User: How does a small helical binder cover a site where greasy side chains lie close to lysines and an arginine, whose charges are costly to bury? The target is bacterial Mini-ribonuclease 3, and the binder is a 66-residue minibinder.

Target: MNTSDCLLEQIHRVFPADKCDIRTISPLKLAYVGDAVFEIIVRTLVLDTTGGPVKKLHRKTSSLVNAATQSYIITTILPELTEQEGAVFRRGRNAKTSTMSRHADIQDYRNATGLEALYGYLYLTNQTERAVNLLKYAIERMEIPDAQKRGTNEQS

Starting binder: SEEIRRREAAEVLALMRQLAAAPGDPLKARLMILFGFGIAQMKDPELRTRSVADLREFTAEFLAEQ

Folding the sequences together gives this model.
Amino acid sequence: MNTSDCLLEQIHRVFPADKCDIRTISPLKLAYVGDAVFEIIVRTLVLDTTGGPVKKLHRKTSSLVNAATQSYIITTILPELTEQEGAVFRRGRNAKTSTMSRHADIQDYRNATGLEALYGYLYLTNQTERAVNLLKYAIERMEIPDAQKRGTNEQS
Amino acid sequence: SEEIRRREAAEVLALMRQLAAAPGDPLKARLMILFGFGIAQMKDPELRTRSVADLREFTAEFLAEQ
Repeated sequence: MNTSDCLLEQIHRVFPADKCDIRTISPLKLAYVGDAVFEIIVRTLVLDTTGGPVKKLHRKTSSLVNAATQSYIITTILPELTEQEGAVFRRGRNAKTSTMSRHADIQDYRNATGLEALYGYLYLTNQTERAVNLLKYAIERMEIPDAQKRGTNEQS
Repeated sequence: SEEIRRREAAEVLALMRQLAAAPGDPLKARLMILFGFGIAQMKDPELRTRSVADLREFTAEFLAEQ
């Protein structure tokens, strides 16, 4: 059981950096970090629940680390976000400009970018326990969707 | 093909319903339901077909453990 230093503290101990105001980090840079943070959480869950060859692990990871699933996750956890967490999400979502209306899959990518920015923020502020618990919250509230919802997302 | 995709989507939905109705560890079942949701969004047909088989295998094992 290893519960002492978090990964961020270990990195900064070995590779010291000047303190940075988290508010000065652009939302796309937060998403850049958060992409990896979300993925390592998912990969850990997949490793712990999946036997067989590593190719099977990659398939399961792909089912969670994609825009549509990430959009569902953030939408589910929105009511649980603090004001600060919500602001970070919206900054990430709004950092990607999109054409409106019938581009529902574009909204998924924007939401996914917002989720990633949130996860980057949580990691960079030593709140990885919060990040993991938010994912648990989404998993606990999973509702089974209508299968016909996804029939229109595959065209160019 | 589109017909194969529809059949796989129907199977994923059925598997997710079995997991949702099963007793036992609800978090483990719900995690696999989330994987099912993600599989349904896959555009690569080979990846989707293999992932459906993975979900089928997990569901059978999960139900047998009850």

Model: The starting design lays its second helix across the target's nonpolar surface around L64, Y72 and M142. Helix 1 reaches target I144, and helix 3 faces target K56 and R59. Every structure and outcome here is a computed prediction, with no binding measurement behind it.

User: Call the best design so far the template. What does L47M do in its third helix?

Model: L47M is predicted to be tolerated, and the template stays. Leucine rests against target R59, whereas methionine finds no steady partner. Elsewhere, gains such as a salt bridge from binder K43 to target D105 may offset losses such as the contact of binder F37 with target M142.

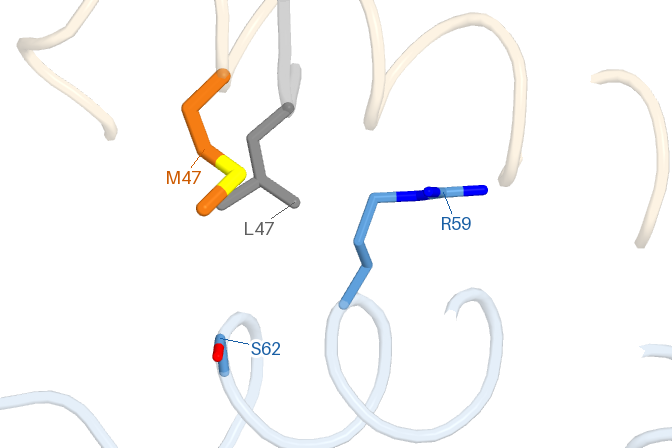
L47M is shown near target R59 and S62, with the old side chain gray, the new one orange and target residues blue. Dashes in these pictures mark polar contacts in a single prediction; the discussion ignores those that don't recur across predictions.

User: What about M16L, in helix 1?

Model: This swap is predicted to be damaging, so M16 stays. Methionine lies against target I144, but the leucine mutant cannot be placed on the target with confidence. That leaves no reliable contacts to compare, and the cause is uncertain.

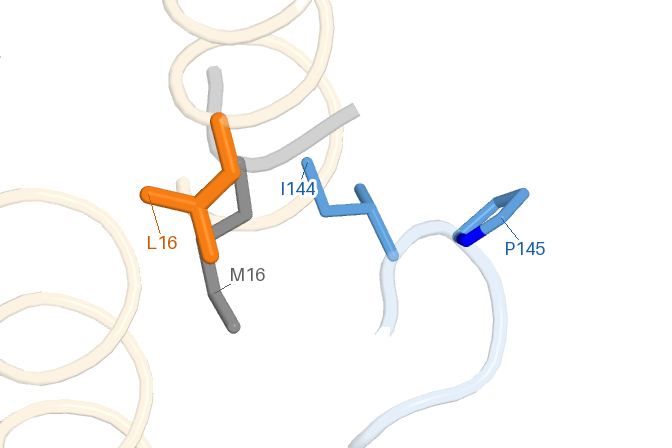
M16L is shown with target I144 and P145.

User: How does F35I fare, in helix 2?

Model: F35I is predicted to be advantageous, and this mutant becomes the template. Phenylalanine touches target V46, K60 and L64, while the smaller, branched isoleucine keeps only L64. Binder L31 also loses target L45. The position remains hydrophobic, but these losses do not explain the gain.

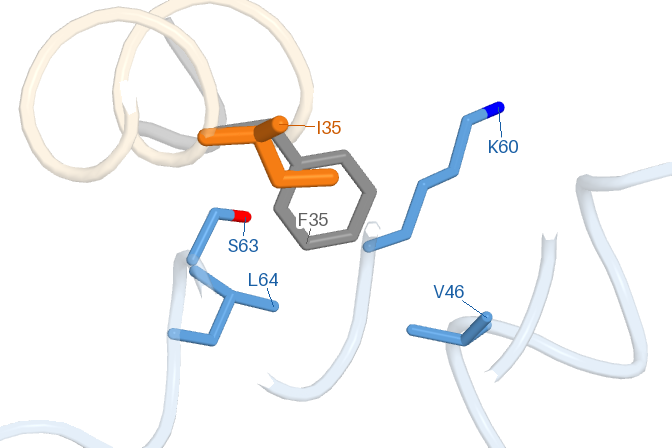
F35I is shown among target V46, K60, S63 and L64.

User: And R50Q, in helix 3?

Model: It is predicted to be tolerated, leaving R50 in the template. Arginine leans on target R59, bringing positive charges together. Glutamine keeps the contact without the charge, yet brings no benefit, which suggests that the repulsion costs little here.

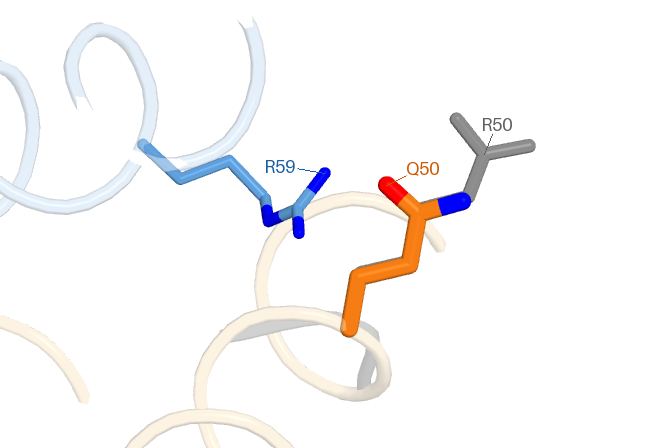
R50Q is shown beside target R59.

User: What happens with I33M, in helix 2?

Model: I33M is predicted to be advantageous and joins I35 in the template. Both side chains meet target M142. Unbranched, flexible methionine may settle against it more easily, though the unchanged partner offers no clear explanation.

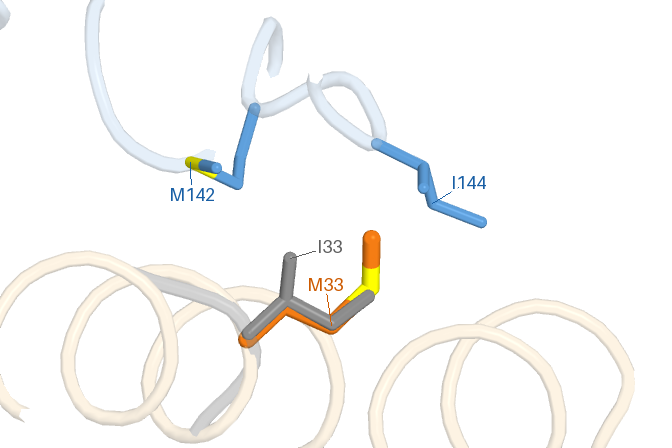
I33M is shown with target M142 and I144.

User: Suppose position 35 goes back to phenylalanine, with I35F?

Model: The reversal is predicted to be tolerated, and I35 stays. In this template isoleucine reaches target K60 as well as L64, and the ring adds V46. Binder F58 gains target K56, while binder M32 loses target K60. Isoleucine's earlier advantage therefore seems to depend on the surrounding sequence.

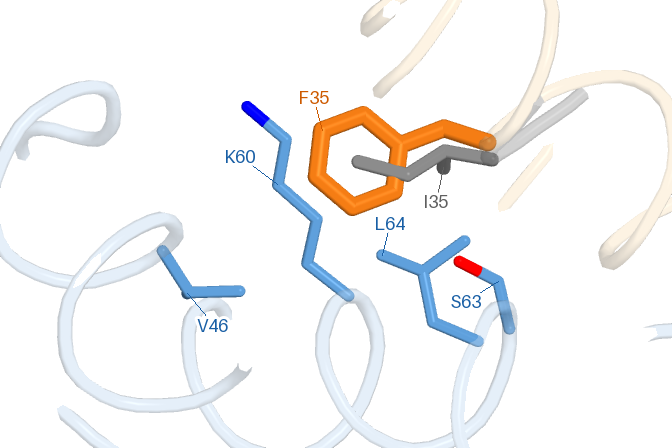
I35F is shown among target V46, K60, S63 and L64.

User: What does a charge at position 33 do, with M33R?

Model: M33R is predicted to be tolerated, so the template keeps methionine. The contact shifts from target M142 to I144. Binder R30 gains a hydrogen bond to the backbone of target E140, and binder M16 loses target P145. Arginine's long, flexible stem may stand in for methionine.

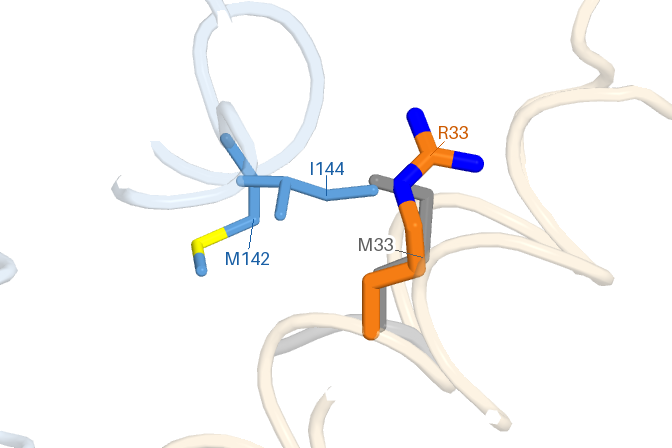
M33R is shown with target M142 and I144.

User: What about F58D, in helix 3?

Model: This swap is predicted to be advantageous and is carried forward. Phenylalanine only grazes target T49 and K60, whereas aspartate forms salt bridges with target K56 and K60. Binder K43 also pairs with target D105, although binder E57 and M32 lose target K56 and K60, respectively. The likely gain comes from replacing an underused ring with a charge that complements the lysines.

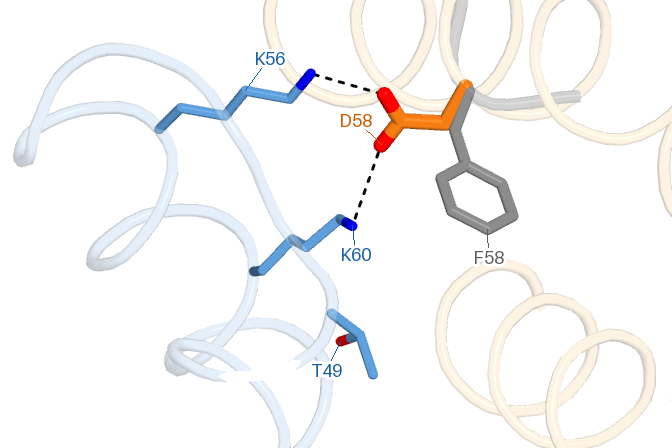
F58D is shown with target T49, K56 and K60.

User: How does L27R fare, near the start of helix 2?

Model: L27R is predicted to be tolerated, with the template unchanged. Leucine sits against target K136 and I139, while arginine merely brushes target I139 and E140. Close packing at this end of the helix appears dispensable.

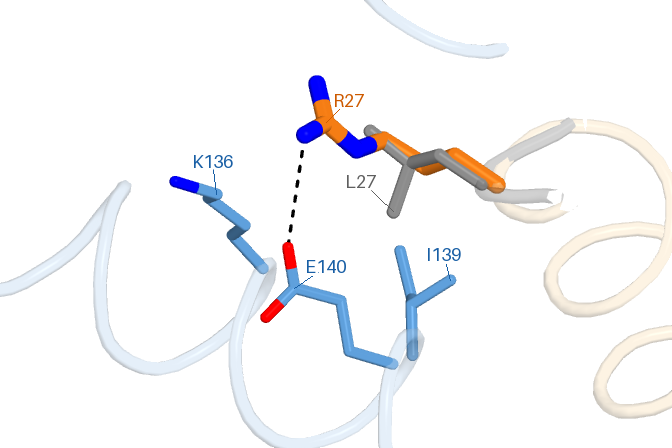
L27R is shown near target K136, I139 and E140.

User: And the same swap farther along, L34R?

Model: L34R is predicted to be severely damaging, and leucine stays. It nestles among target L64, T69, Y72, I73 and M142. Arginine keeps most of these neighbours and hydrogen bonds to T69, but loses I73. Binder F37 also loses target T69 and Y72, and binder Q41 loses target A68. Burying a charge in this largely nonpolar pocket probably costs far more than is repaid by new contacts, including a salt bridge from binder R17 to target D146.

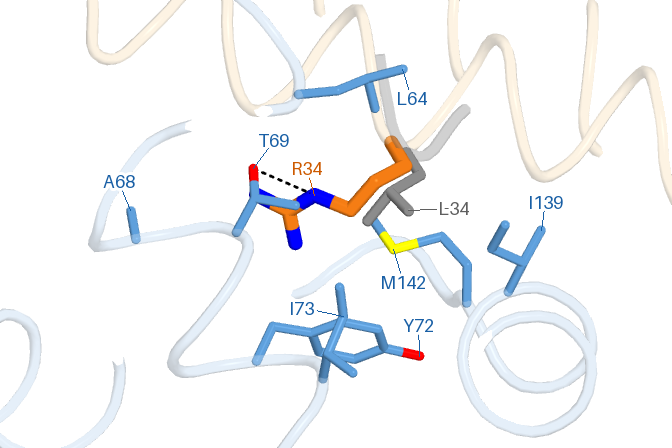
L34R is shown among target L64, A68, T69, Y72, I73, I139 and M142.

User: What does A20Y do, in helix 1?

Model: The swap is predicted to be tolerated and is not kept. Alanine already touches target I144, and the much larger tyrosine finds no further partner. Binder R30 trades contact with target E140 for M142. There seems to be room for a ring, but little reward.

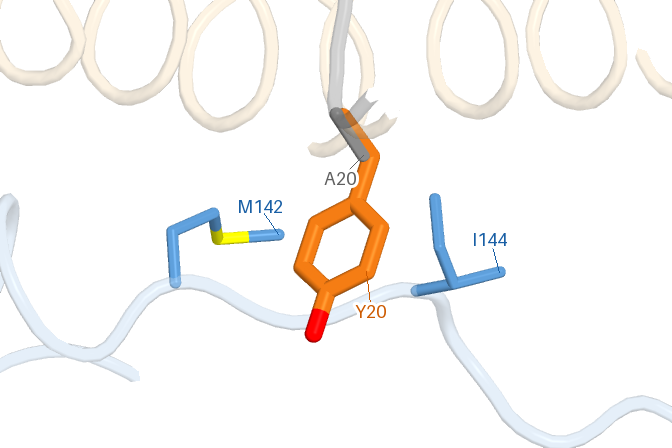
A20Y is shown with target M142 and I144.

User: How does M16L behave on the present template?

Model: Here it is predicted to be tolerated, though M16 remains. Either side chain meets target P145, and binder M33 loses target I144 in the mutant. Since the same swap harms the starting design, its effect appears to depend on context.

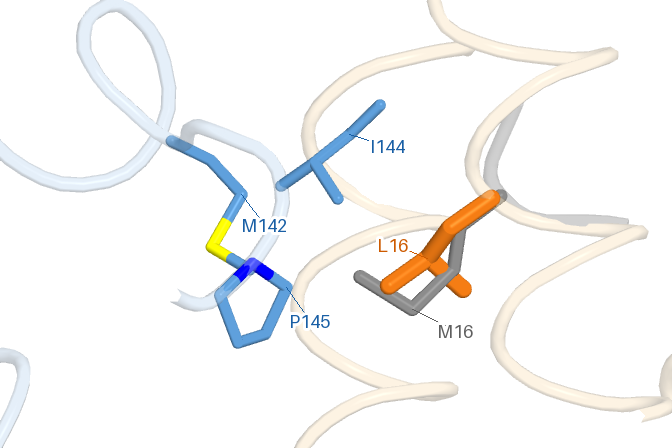
M16L is shown with target M142, I144 and P145.

User: What about S51P, in helix 3?

Model: S51P is predicted to be damaging, so serine stays. Serine scarcely reaches target R59, and proline makes fuller contact with it, but binder L47 loses that arginine and binder M42 loses target S62. Proline lacks the amide hydrogen needed for helical hydrogen bonding, so it may distort the helix and displace its neighbours.

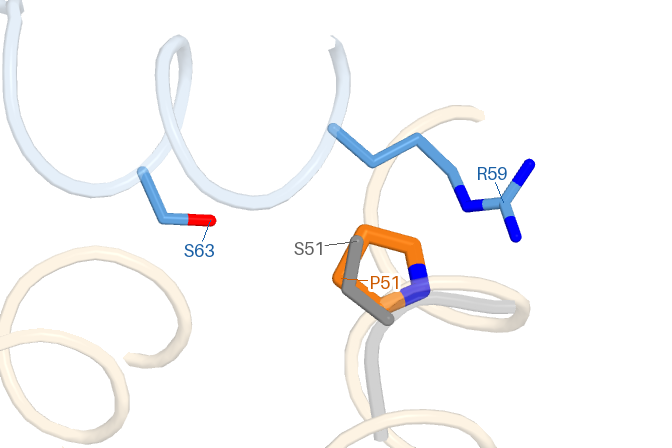
S51P is shown near target R59 and S63.

User: And L13N, in helix 1?

Model: This mutant is predicted to be tolerated without replacing the template. Leucine skims target I144 and P145, and asparagine just as lightly meets target Q148. Binder M16 and M33 lose target P145 and I144, respectively, suggesting that these edge contacts contribute little.

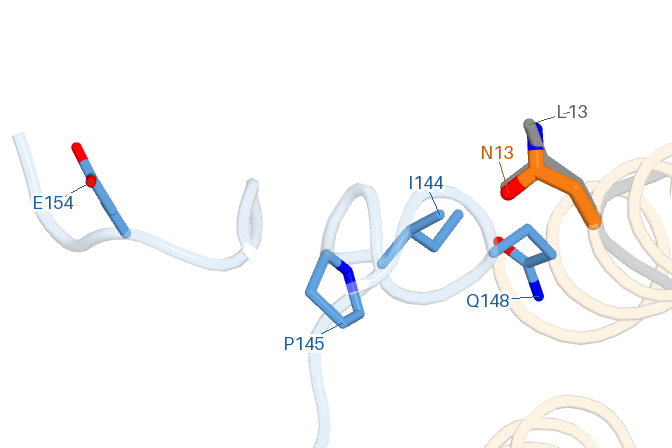
L13N is shown with target I144, P145, Q148 and E154.

User: What happens with D58I?

Model: D58I is predicted to be damaging, and aspartate is retained. The salt bridges to target K56 and K60 give way to glancing contact with target T49 and K60. Binder E57 pairs with target K56 again, apparently without making up the loss. Isoleucine thus resembles phenylalanine here, supporting the inference that the negative charge matters.

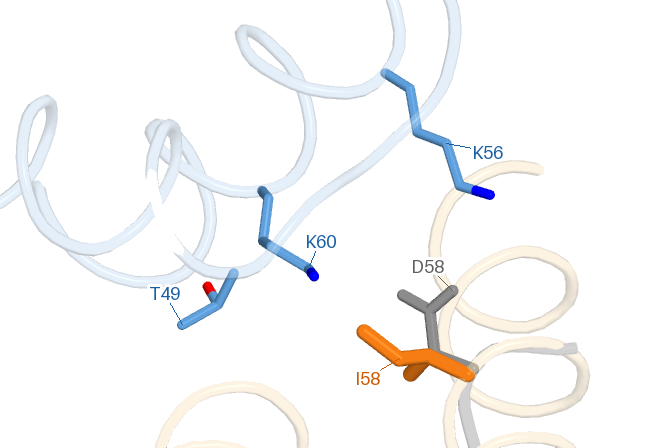
D58I is shown with target T49, K56 and K60.

User: How does K28H fare, in helix 2?

Model: It is predicted to be tolerated, and K28 stays. Lysine has no lasting partner on the target, whereas histidine rests on target T49. Binder E57 gains a salt bridge to target K56, while binder M16 and M33 lose target P145 and I144. These changes may roughly cancel.

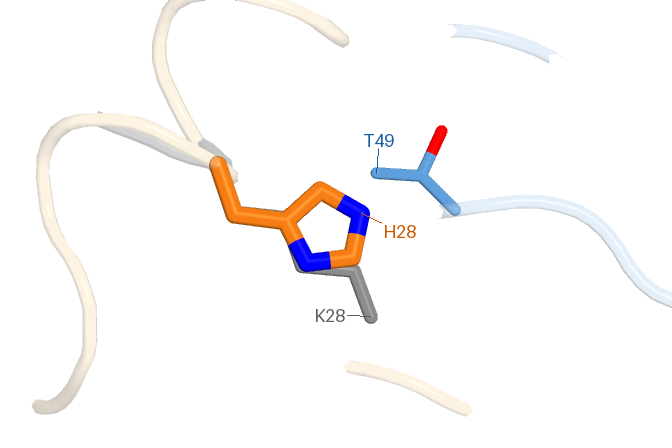
K28H is shown beside target T49.

User: What does Q41N do, at the end of helix 2?

Model: Q41N is predicted to be advantageous and enters the template. Both amides touch target A68, but with asparagine, binder F37 also reaches A68 and binder L31 reaches target L64. A side chain shorter by one methylene may let the helix seat more closely.

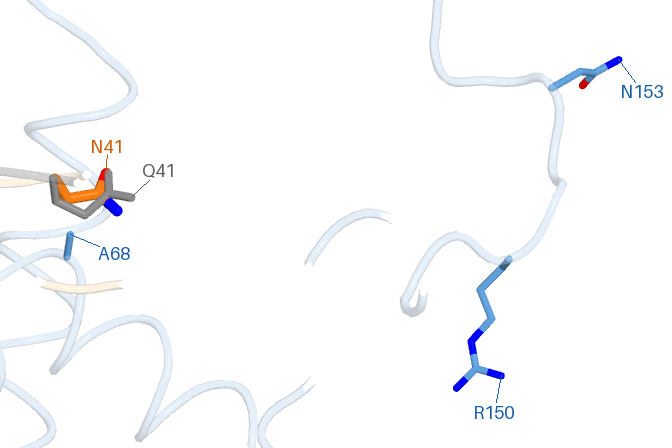
Q41N is shown with target A68, R150 and N153.

User: What about D54R, in helix 3?

Model: This swap is predicted to be severely damaging, so D54 stays. Aspartate lies against target K56 and forms a salt bridge with target R59. Arginine gives up both and puts a positive charge beside R59, while binder F37 loses target A68. Turning attraction into repulsion is the likely cause.

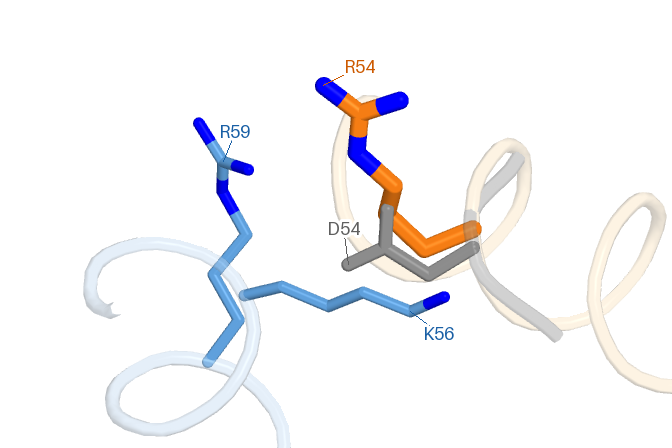
D54R is shown with target K56 and R59.

User: And L31F, in helix 2?

Model: L31F is predicted to be tolerated, and the template keeps leucine. Both residues contact target L64 and I139, and the ring extends to target L45. This nonpolar patch seems to accept extra bulk without rewarding it.

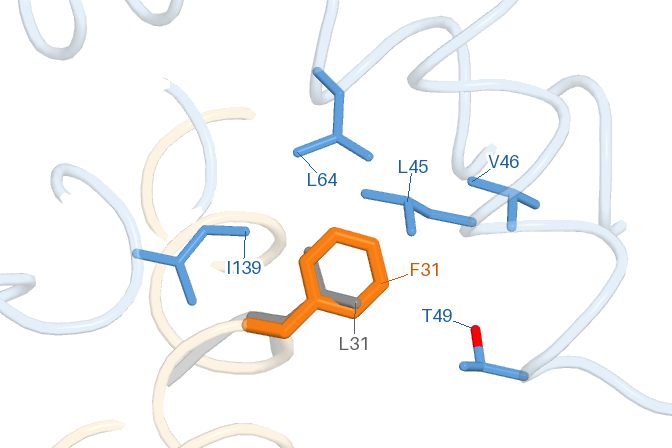
L31F is shown among target L45, V46, T49, L64 and I139.

User: Which design comes out best overall?

Model: The template carrying I33M, F35I, Q41N and F58D does. It is predicted to be far better than the start, and its interface is modelled with confidence.

Final binder: SEEIRRREAAEVLALMRQLAAAPGDPLKARLMMLIGFGIANMKDPELRTRSVADLREDTAEFLAEQ

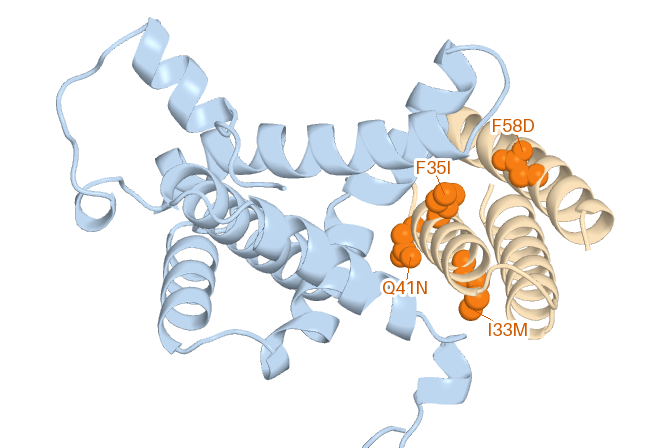
The final complex is shown with the target pale blue, the binder pale orange and the side chains that differ from the start as orange spheres.

User: What does this target want from a binder?

Model: The predictions favor a hydrophobic face on helix 2, centred on L34 in the pocket formed by target L64, T69, Y72, I73 and M142. Binder F37 lies alongside, and positions 31 and 35 accept aliphatic or aromatic side chains. A long, flexible residue suits position 33, and the shorter amide suits 41. The model also has hydrogen bonds from the backbone of binder G38 to target N66 and from binder R30 to the backbone of target M142, though no swap tests them.

On helix 3, the predictions favor acidic residues facing the target's basic patch, with binder D54 paired to target R59 and binder D58 to target K56 and K60. Binder positions 13, 20, 27, 28, 47 and 50 look more forgiving, each on the evidence of a single swap. The choices to avoid, by these predictions, are a buried charge at 34, a positive charge at 54, a hydrophobic replacement for the acid at 58, and proline within the helix at 51.